Mutating a minibinder against a putative tRNA methyltransferase

A phenylalanine on a target loop, lying against two helices of the starting binder, is the landmark of this site. The target is a putative tRNA (cytidine(34)-2'-O)-methyltransferase from Similichlamydia, and the design is a 71-residue minibinder. Every structure and binding outcome here is computed; none has been measured.

Target sequence: MKVVLYRPEIPQNTGNIARTCAATGCSLLLIPPLGFFLDAKTVRRSSVQYMPTKDIQIWDKGEEAWLEQMGASCWMFSTKGQLRYDQVRYEEDPILLFGRESSGLPKQWLERHPERSVRIPVKNECHSLNLSNAVSIALYEVLRQKEFAI

Starting binder: QRLPLPEQRALIASLPFEERIPAVREAALDVFEEAARDGRSSWSDFSPDEQAMRRMARDLLEEQYYRKRAQ

This is the structural model for those sequences.
Amino acid sequence: MKVVLYRPEIPQNTGNIARTCAATGCSLLLIPPLGFFLDAKTVRRSSVQYMPTKDIQIWDKGEEAWLEQMGASCWMFSTKGQLRYDQVRYEEDPILLFGRESSGLPKQWLERHPERSVRIPVKNECHSLNLSNAVSIALYEVLRQKEFAI
Amino acid sequence: QRLPLPEQRALIASLPFEERIPAVREAALDVFEEAARDGRSSWSDFSPDEQAMRRMARDLLEEQYYRKRAQ
Repeated sequence: MKVVLYRPEIPQNTGNIARTCAATGCSLLLIPPLGFFLDAKTVRRSSVQYMPTKDIQIWDKGEEAWLEQMGASCWMFSTKGQLRYDQVRYEEDPILLFGRESSGLPKQWLERHPERSVRIPVKNECHSLNLSNAVSIALYEVLRQKEFAI
Repeated sequence: QRLPLPEQRALIASLPFEERIPAVREAALDVFEEAARDGRSSWSDFSPDEQAMRRMARDLLEEQYYRKRAQ
């Protein structure tokens, strides 16, 4: 299973997500440009002691190539996703894509693959979940469907 | 660190481009380190002045990234 962050902006969230990925055996990929400087000091304060720096992978082909190559095969998490996260039947090795903290995923990414768009229900749609919380909820639904066979 | 964030941004903006990146790195790290101490990690937890510093750093990082890709 792979967690992918689109242009992440807050290093504490990336660090918390890296810790969750390390604890669950998931890989973490970042789609640049990042909104913070990715260095050992910045990430270490959040959770780096559970994840070597090389375990945080960077997509180096540009975001346009991501959408072309991976857009049809990932699950795009958005507050306006077409599918409820617990009603998706996740494949054996799913790819979970999350947007930037300030603005989520590009509207045109969601419009290109609406059948791959996924929401986590919230009571007040004006308030999105914290990114690291959204990742943990989605990741553990996938684990639940696999009966925690990690 | 003692200057108000708008004044820090003005000083950074007055620098040549190659000097802005290391300066904004330090200023943005200070914002994130304070946020970490306070348990703030959602975008809405940042004040307007903190968000402006964050956008300045983000915009410079994006420009740096796309300049490298043009190579």

That phenylalanine is target Phe37, and it meets binder helices 2 and 3. The binder loop between them reaches target Ile10, Asn13 and Asn130. Each candidate adds binder mutations to the baseline, the best design so far, and only a predicted improvement is carried forward.

Candidate 1. Binder Ala36, in helix 2, grazes target Gln12. What does Ala36Ser do? Result: The mutation is predicted to be neutral and is not kept. Serine brushes target Gln12 and Ser47, and its hydroxyl apparently finds no firm partner.

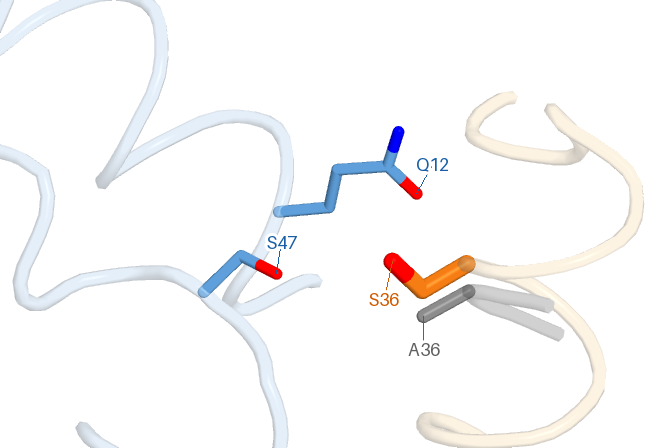
Ala36Ser beside target Gln12 and Ser47, with the old side chain gray, the new one orange and target residues blue. Here and below, any dashes link polar atoms that lie close in one sampled model; the text counts only contacts that most of the models share.

Candidate 2. Binder Tyr66, in helix 3, hydrogen-bonds to target Arg7. How does Tyr66Arg fare? Result: The modelled interaction gets weaker. The new arginine makes no lasting contact with the target, probably because its positive charge is a poor match for another arginine.

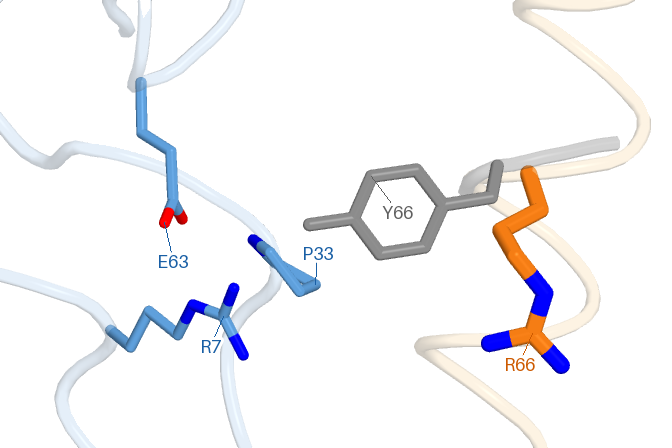
Tyr66Arg with target Arg7, Pro33 and Glu63.

Candidate 3. Binder Arg25, in helix 2, rests on target Phe37 and forms a salt bridge with target Asp39. Binder Leu61, in helix 3, covers target Gly35, Phe36 and Phe37. What follows from Arg25Tyr with Leu61Gln? Result: The pair is predicted to impair binding. Tyrosine lies against target Phe37 and Lys41 and hydrogen-bonds to target Asp39 and Thr42. Glutamine touches both phenylalanines and bonds to the backbone of target Phe36, while binder Val24 leaves target Phe37. The new hydrogen bonds may not repay a lost salt bridge and a more polar covering for the rings.

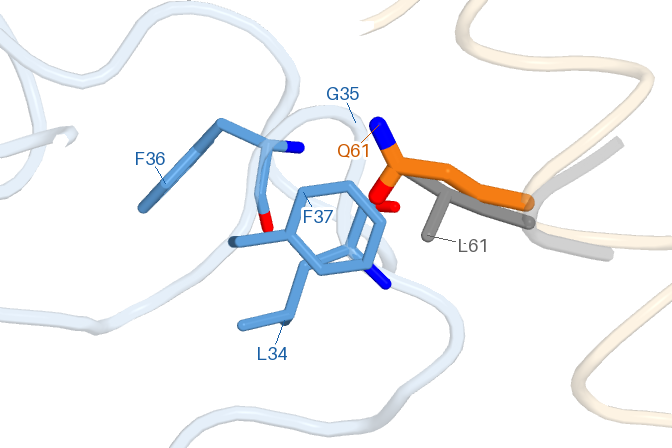
Leu61Gln with target Gly35, Phe36 and Phe37.

Candidate 4. Binder Glu62, in helix 3, forms salt bridges with target Arg7 and Arg100 and sits against target Pro33. What is the effect of Glu62Asn? Result: It is predicted to be deleterious. Asparagine keeps only the proline contact, and binder Ser42 loses its hydrogen bond to target Asn130. Leaving both arginines without their acidic partner is the likely cost in this baseline.

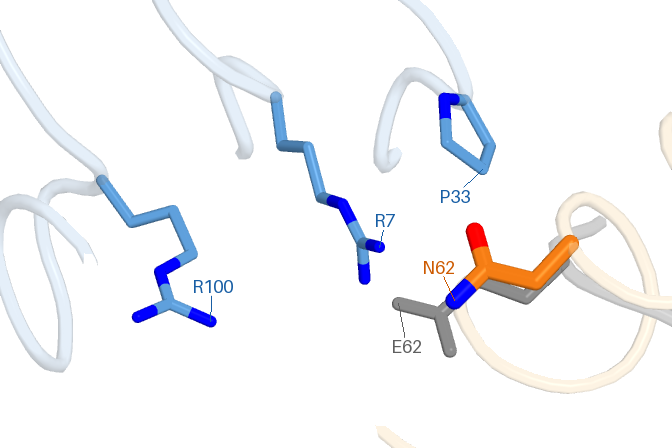
Glu62Asn with target Arg7, Pro33 and Arg100.

Candidate 5. Binder Glu33, in helix 2, just reaches target Arg45. Binder Arg58, in helix 3, pairs with target Glu9, touches target Gly35 and lies near the like charge of target Arg100. How do Glu33Asp and Arg58His perform? Result: Together they weaken the modelled interaction. Aspartate gains a salt bridge to target Arg45, but histidine retains only the glycine contact. Binder Ser42, Trp43 and Glu62 also lose their links to target Asn130, Glu9 and Arg100, respectively. The losses around target Glu9 plausibly outweigh the gain.

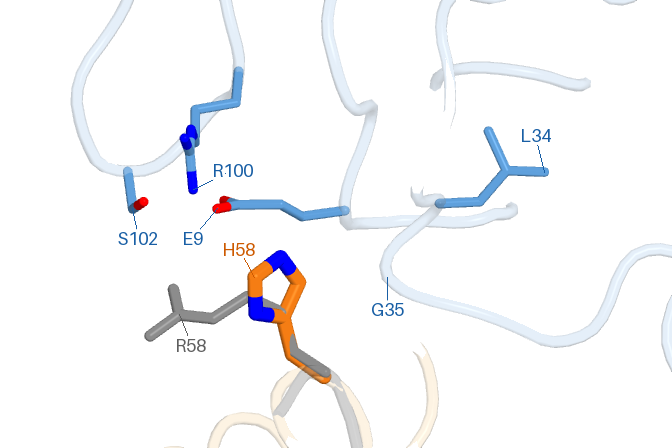
Arg58His with target Glu9, Gly35, Arg100 and Ser102.

Candidate 6. Binder Ser42, in the loop, hydrogen-bonds to target Asn130, and binder Leu61 covers target Gly35 through Phe37. What happens with Ser42Asp and Leu61Tyr? Result: The pair is predicted to improve binding and enters the baseline. Aspartate keeps the hydrogen bond and adds packing against the asparagine, while tyrosine covers the same stretch as leucine. Binder Arg58 shifts from target Gly35 to target Arg100 and Ser102, although binder Val24 and Ser41 give up some contact. An aromatic ring may suit the phenylalanines, but either mutation could be responsible.

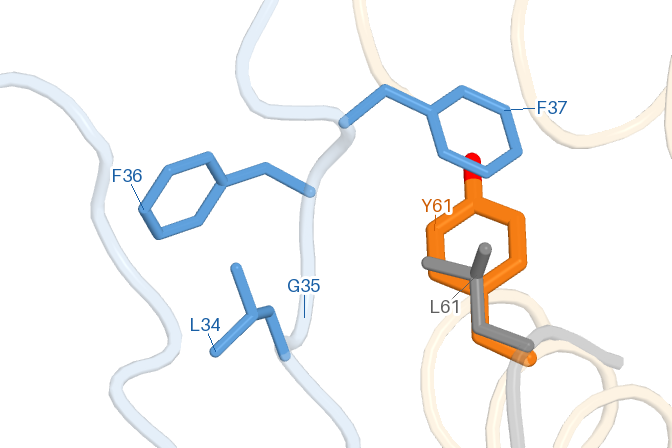
Leu61Tyr with target Gly35, Phe36 and Phe37.

Candidate 7. Binder Arg54, in helix 3, hydrogen-bonds to the backbone of target Glu9. What does Arg54Ile do? Result: The modelled interaction gets much stronger, and this becomes the baseline. Isoleucine only skims target Glu9, and binder Glu62 loses its bridge to target Arg100. However, binder Phe32 and Phe46 recover the packing on target Ile10 seen in the starting design. The benefit may be indirect, with a compact nonpolar side chain letting those rings settle.

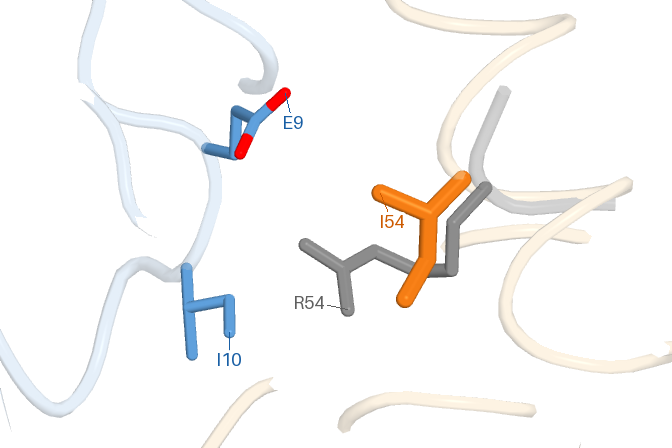
Arg54Ile with target Glu9 and Ile10.

Candidate 8. Binder Ala35, in helix 2, grazes target Gln12, and binder Phe46, in the loop, rests on target Ile10. How does Ala35Gln with Phe46Ile compare? Result: The combination is predicted to be strongly deleterious. Glutamine brushes target Ile10 and Gln12, and the new isoleucine still meets target Ile10. The contacts do not explain so large a drop, though a branched chain may fit less well than a flat ring.

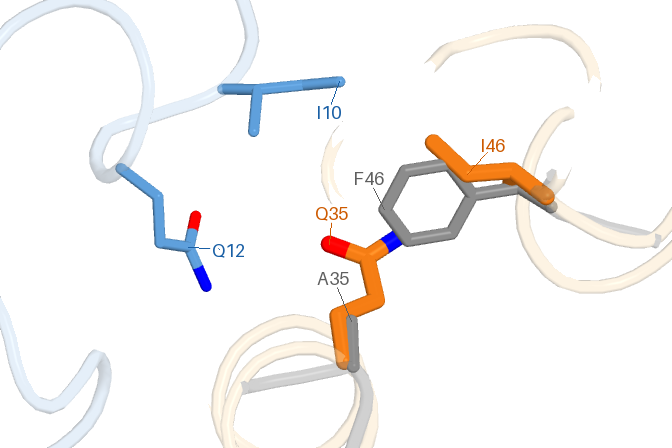
Phe46Ile and Ala35Gln with target Ile10 and Gln12.

Candidate 9. Binder Asp42 touches and hydrogen-bonds to target Asn130, while binder Glu62 pairs with target Arg7 and lies against target Pro33. What comes of Asp42Gln with Glu62Gly? Result: Predicted binding is about the same, so the baseline stands. Glutamine keeps the aspartate's contacts and adds backbone hydrogen bonds to target Ser128 and Asn130. Glycine gives up the salt bridge and hardly reaches the proline, which binder Tyr66 now covers. Gains and losses may cancel.

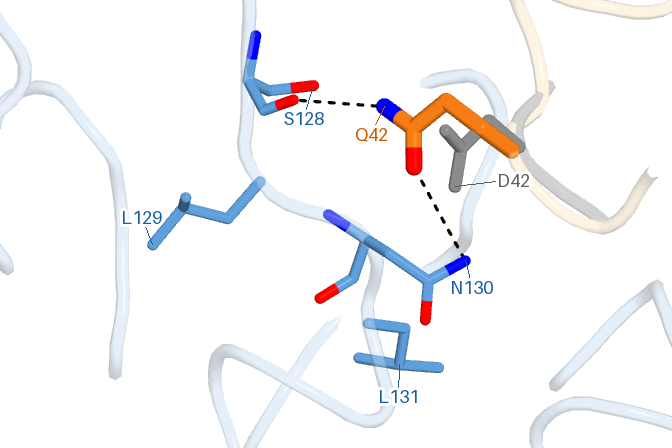
Asp42Gln with target Ser128 and Asn130.

Candidate 10. Binder Phe32, in helix 2, lies on target Ile10 and Pro11. Binder Arg69, in helix 3, hydrogen-bonds to the backbone of target Asp60 in this baseline. What do Phe32Asn and Arg69Glu do? Result: They are predicted to impair binding severely. Asparagine keeps only the proline contact, glutamate loses the backbone bond, and contacts shift elsewhere in the binder's loop and helix 3. Uncovering a nonpolar patch and placing an acid near an aspartate could both contribute.

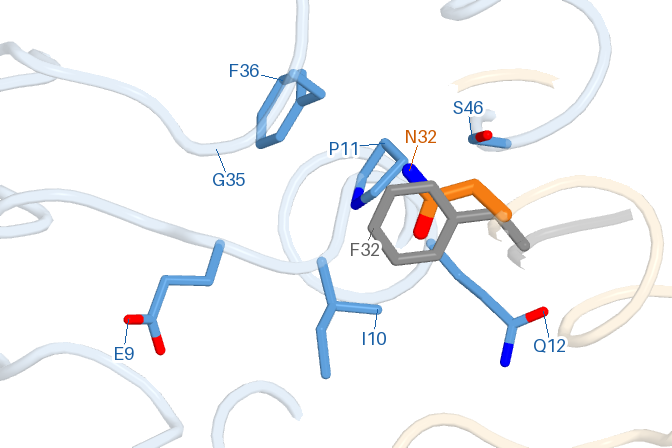
Phe32Asn with target Ile10, Pro11 and Phe36.

Candidate 11. Binder Glu26, in helix 2, forms salt bridges with target Lys41 and Arg45, and binder Arg69 bonds to the backbone of target Asp60. What about Glu26His with Arg69His? Result: The modelled interaction gets far weaker. Binder His26 has no stable partner, and binder His69 scarcely reaches the aspartate. Binder Leu29 also loses target Thr42 and Arg45, and binder Asp30 loses its bridge to that arginine. Histidine, mostly uncharged, probably replaces neither the acid's charge nor the arginine's reach.

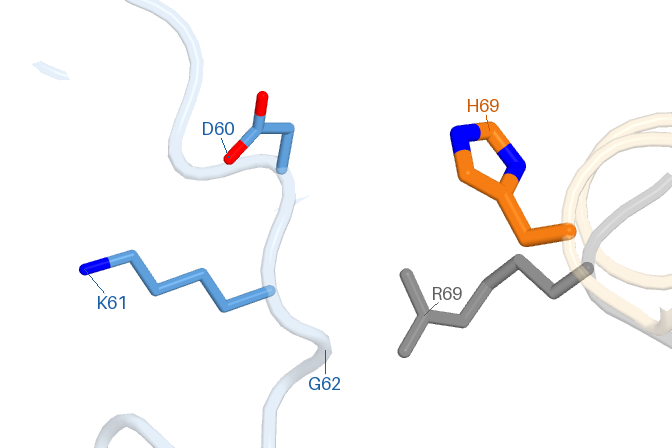
Arg69His with target Asp60, Lys61 and Gly62.

Candidate 12. Binder Leu29, in helix 2, nestles against target Lys41, Thr42 and Arg45, while binder Arg55, in helix 3, has no regular target contact. How do Leu29Arg and Arg55Leu fare? Result: The pair is predicted to be deleterious. The new leucine grazes target Ser102. The new arginine sits close to target Lys41, and binder Glu26 and Asp30 lose their salt bridges, which suggests that added positive charge disrupts pairing with this basic patch.

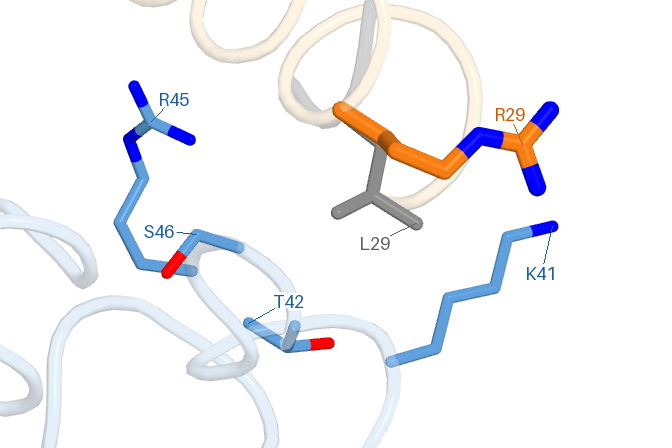
Leu29Arg with target Lys41, Thr42 and Arg45.

Candidate 13. Binder Glu26 pairs with target Lys41 and Arg45, and binder Phe32 covers target Ile10 and Pro11. What follows from Glu26Met with Phe32Glu? Result: A large loss of binding is predicted. Methionine finds no lasting contact, the new glutamate keeps only the proline, and binder Leu29 loses its packing, although binder Glu62 regains target Arg100. The pair probably removes charge where the target is basic and adds it where the target is nonpolar.

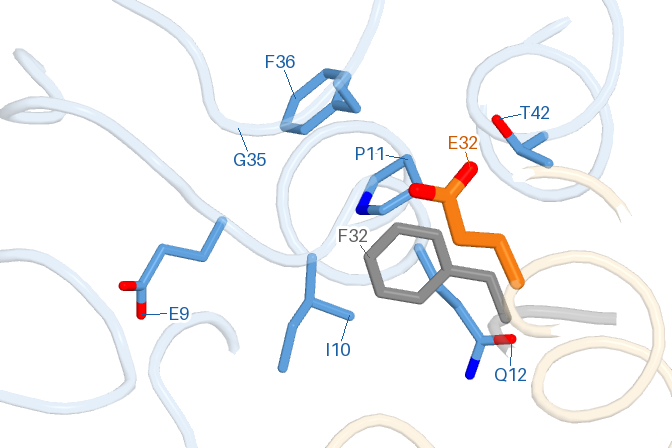
Phe32Glu with target Ile10, Pro11 and Phe36.

Candidate 14. Binder Phe46 rests on target Ile10. What is the effect of Phe46Tyr? Result: The mutation is predicted to impair binding. Tyrosine meets the same isoleucine, so the contacts offer no explanation. Its hydroxyl may be poorly accommodated in a nonpolar spot.

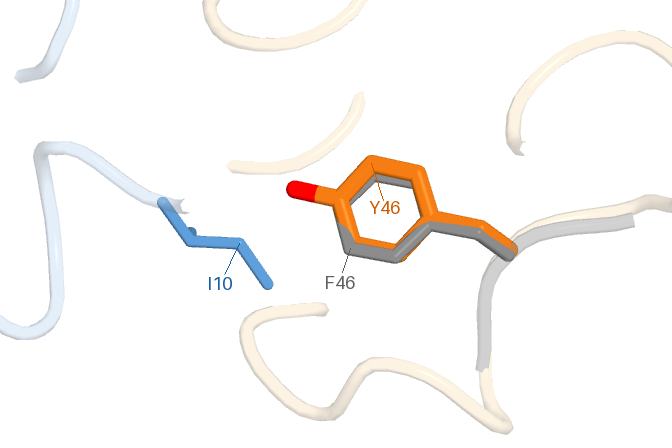
Phe46Tyr with target Ile10.

Candidate 15. Binder Ser41, in the loop, hydrogen-bonds to target Asn13 and Asn130, with a backbone bond to the former as well. What does Ser41Asn do? Result: The modelled interaction is essentially unchanged, and serine stays. The new residue has backbone hydrogen bonds with both target asparagines, which may make up for the lost side-chain bonds.

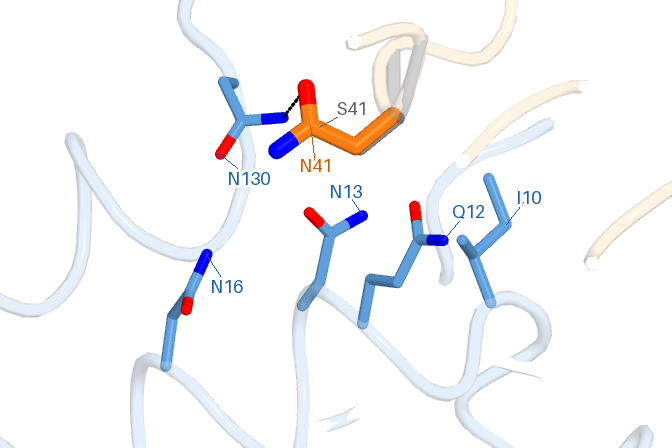
Ser41Asn with target Asn13 and Asn130.

Candidate 16. Binder Ala36 lightly touches target Gln12, Ser46 and Ser47, and binder Arg69 bonds to the backbone of target Asp60. How does Ala36Ile with Arg69Ala perform? Result: The modelled interaction gets weaker. Isoleucine fits more closely against the same neighbours and binder Ile21 gains contact with target Phe37, but the new alanine has no partner. The lost backbone bond may outweigh the added packing, though the mutations are not tested separately.

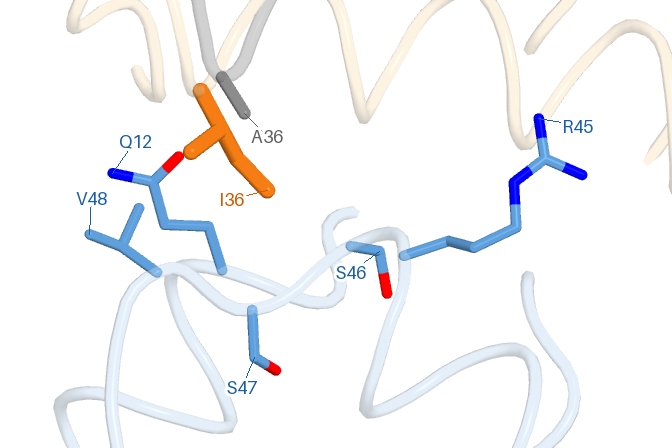
Ala36Ile with target Gln12, Ser46 and Ser47.

Candidate 17. Binder Leu29 lies against target Lys41, Thr42 and Arg45. What happens with Leu29Met? Result: It is predicted to be neutral, and leucine stays. Methionine loses the threonine but keeps the lysine and arginine, whose hydrocarbon stems apparently accept either nonpolar side chain.

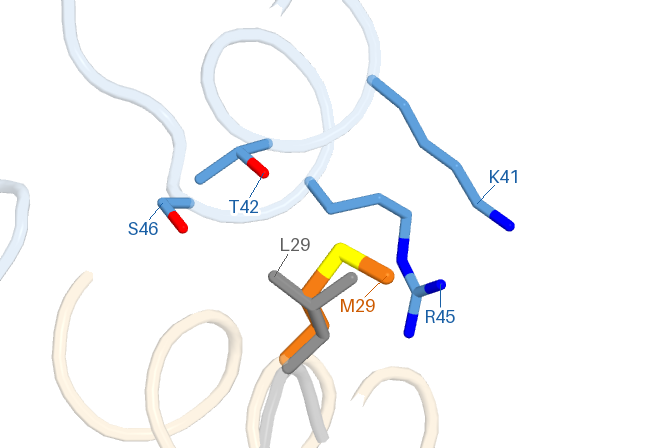
Leu29Met with target Lys41, Thr42 and Arg45.

Candidate 18. Binder Arg25 rests on target Phe37 and Lys41 and pairs with target Asp39, while binder Glu26 bridges target Lys41 and Arg45. What do Arg25Met and Glu26Tyr do? Result: They are predicted to be strongly deleterious. Methionine keeps only the phenylalanine. Tyrosine touches and hydrogen-bonds to target Lys41, which binder Leu29 no longer contacts. Uncharged replacements probably cannot stand in for this network of salt bridges.

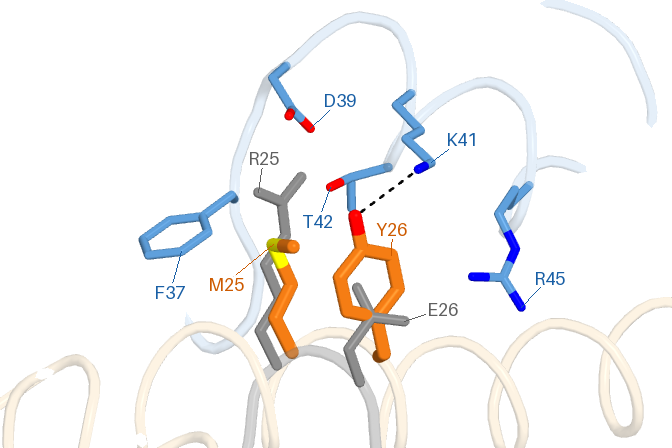
Arg25Met and Glu26Tyr with target Phe37, Asp39, Lys41 and Arg45.

The best design overall is candidate 7, carrying Ser42Asp, Arg54Ile and Leu61Tyr. It is predicted to bind far better than the starting design, and its interface is modelled with confidence.

Final binder: QRLPLPEQRALIASLPFEERIPAVREAALDVFEEAARDGRSDWSDFSPDEQAMIRMARDLYEEQYYRKRAQ

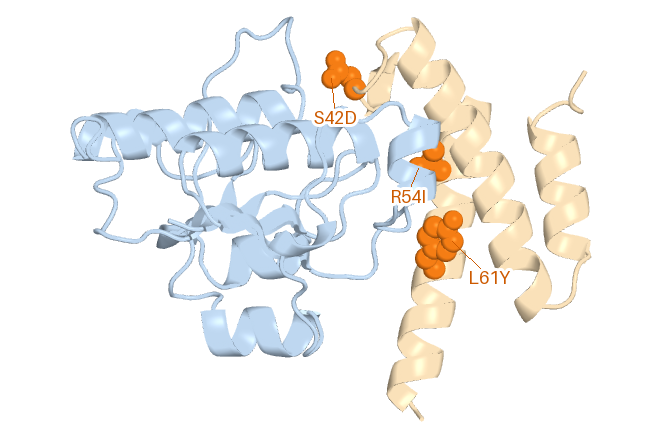
The final complex, with the target pale blue, the binder pale orange and side chains that differ from the start as orange spheres.

What does this target want from a binder? The predictions favor aromatic cover for its nonpolar loops: binder Phe32 and Phe46 on target Ile10, and binder Tyr61 on target Gly35 through Phe37. Tyr61 shares its credit with binder Asp42, which joins binder Ser41 in hydrogen-bonding to target Asn130. At binder position 54, isoleucine is strongly favored over arginine despite making little contact itself.

Around these patches, the predictions favor complementary charges and hydrogen bonds. Binder Glu26, Asp30 and Glu33 face the basic patch at target Lys41 and Arg45, with leucine or methionine at binder position 29. Binder Arg25 and Arg58 pair with target Asp39 and Glu9, respectively, binder Glu62 and Tyr66 engage target Arg7, and binder Arg69 reaches the backbone of target Asp60.

In the binder, the predictions disfavor polar residues at 32, tyrosine or isoleucine at 46, arginine at 29 or 66, and replacement of Arg25, Glu26, Arg58 or Arg69. Much of this evidence comes from paired mutations, so the share belonging to each position remains an inference.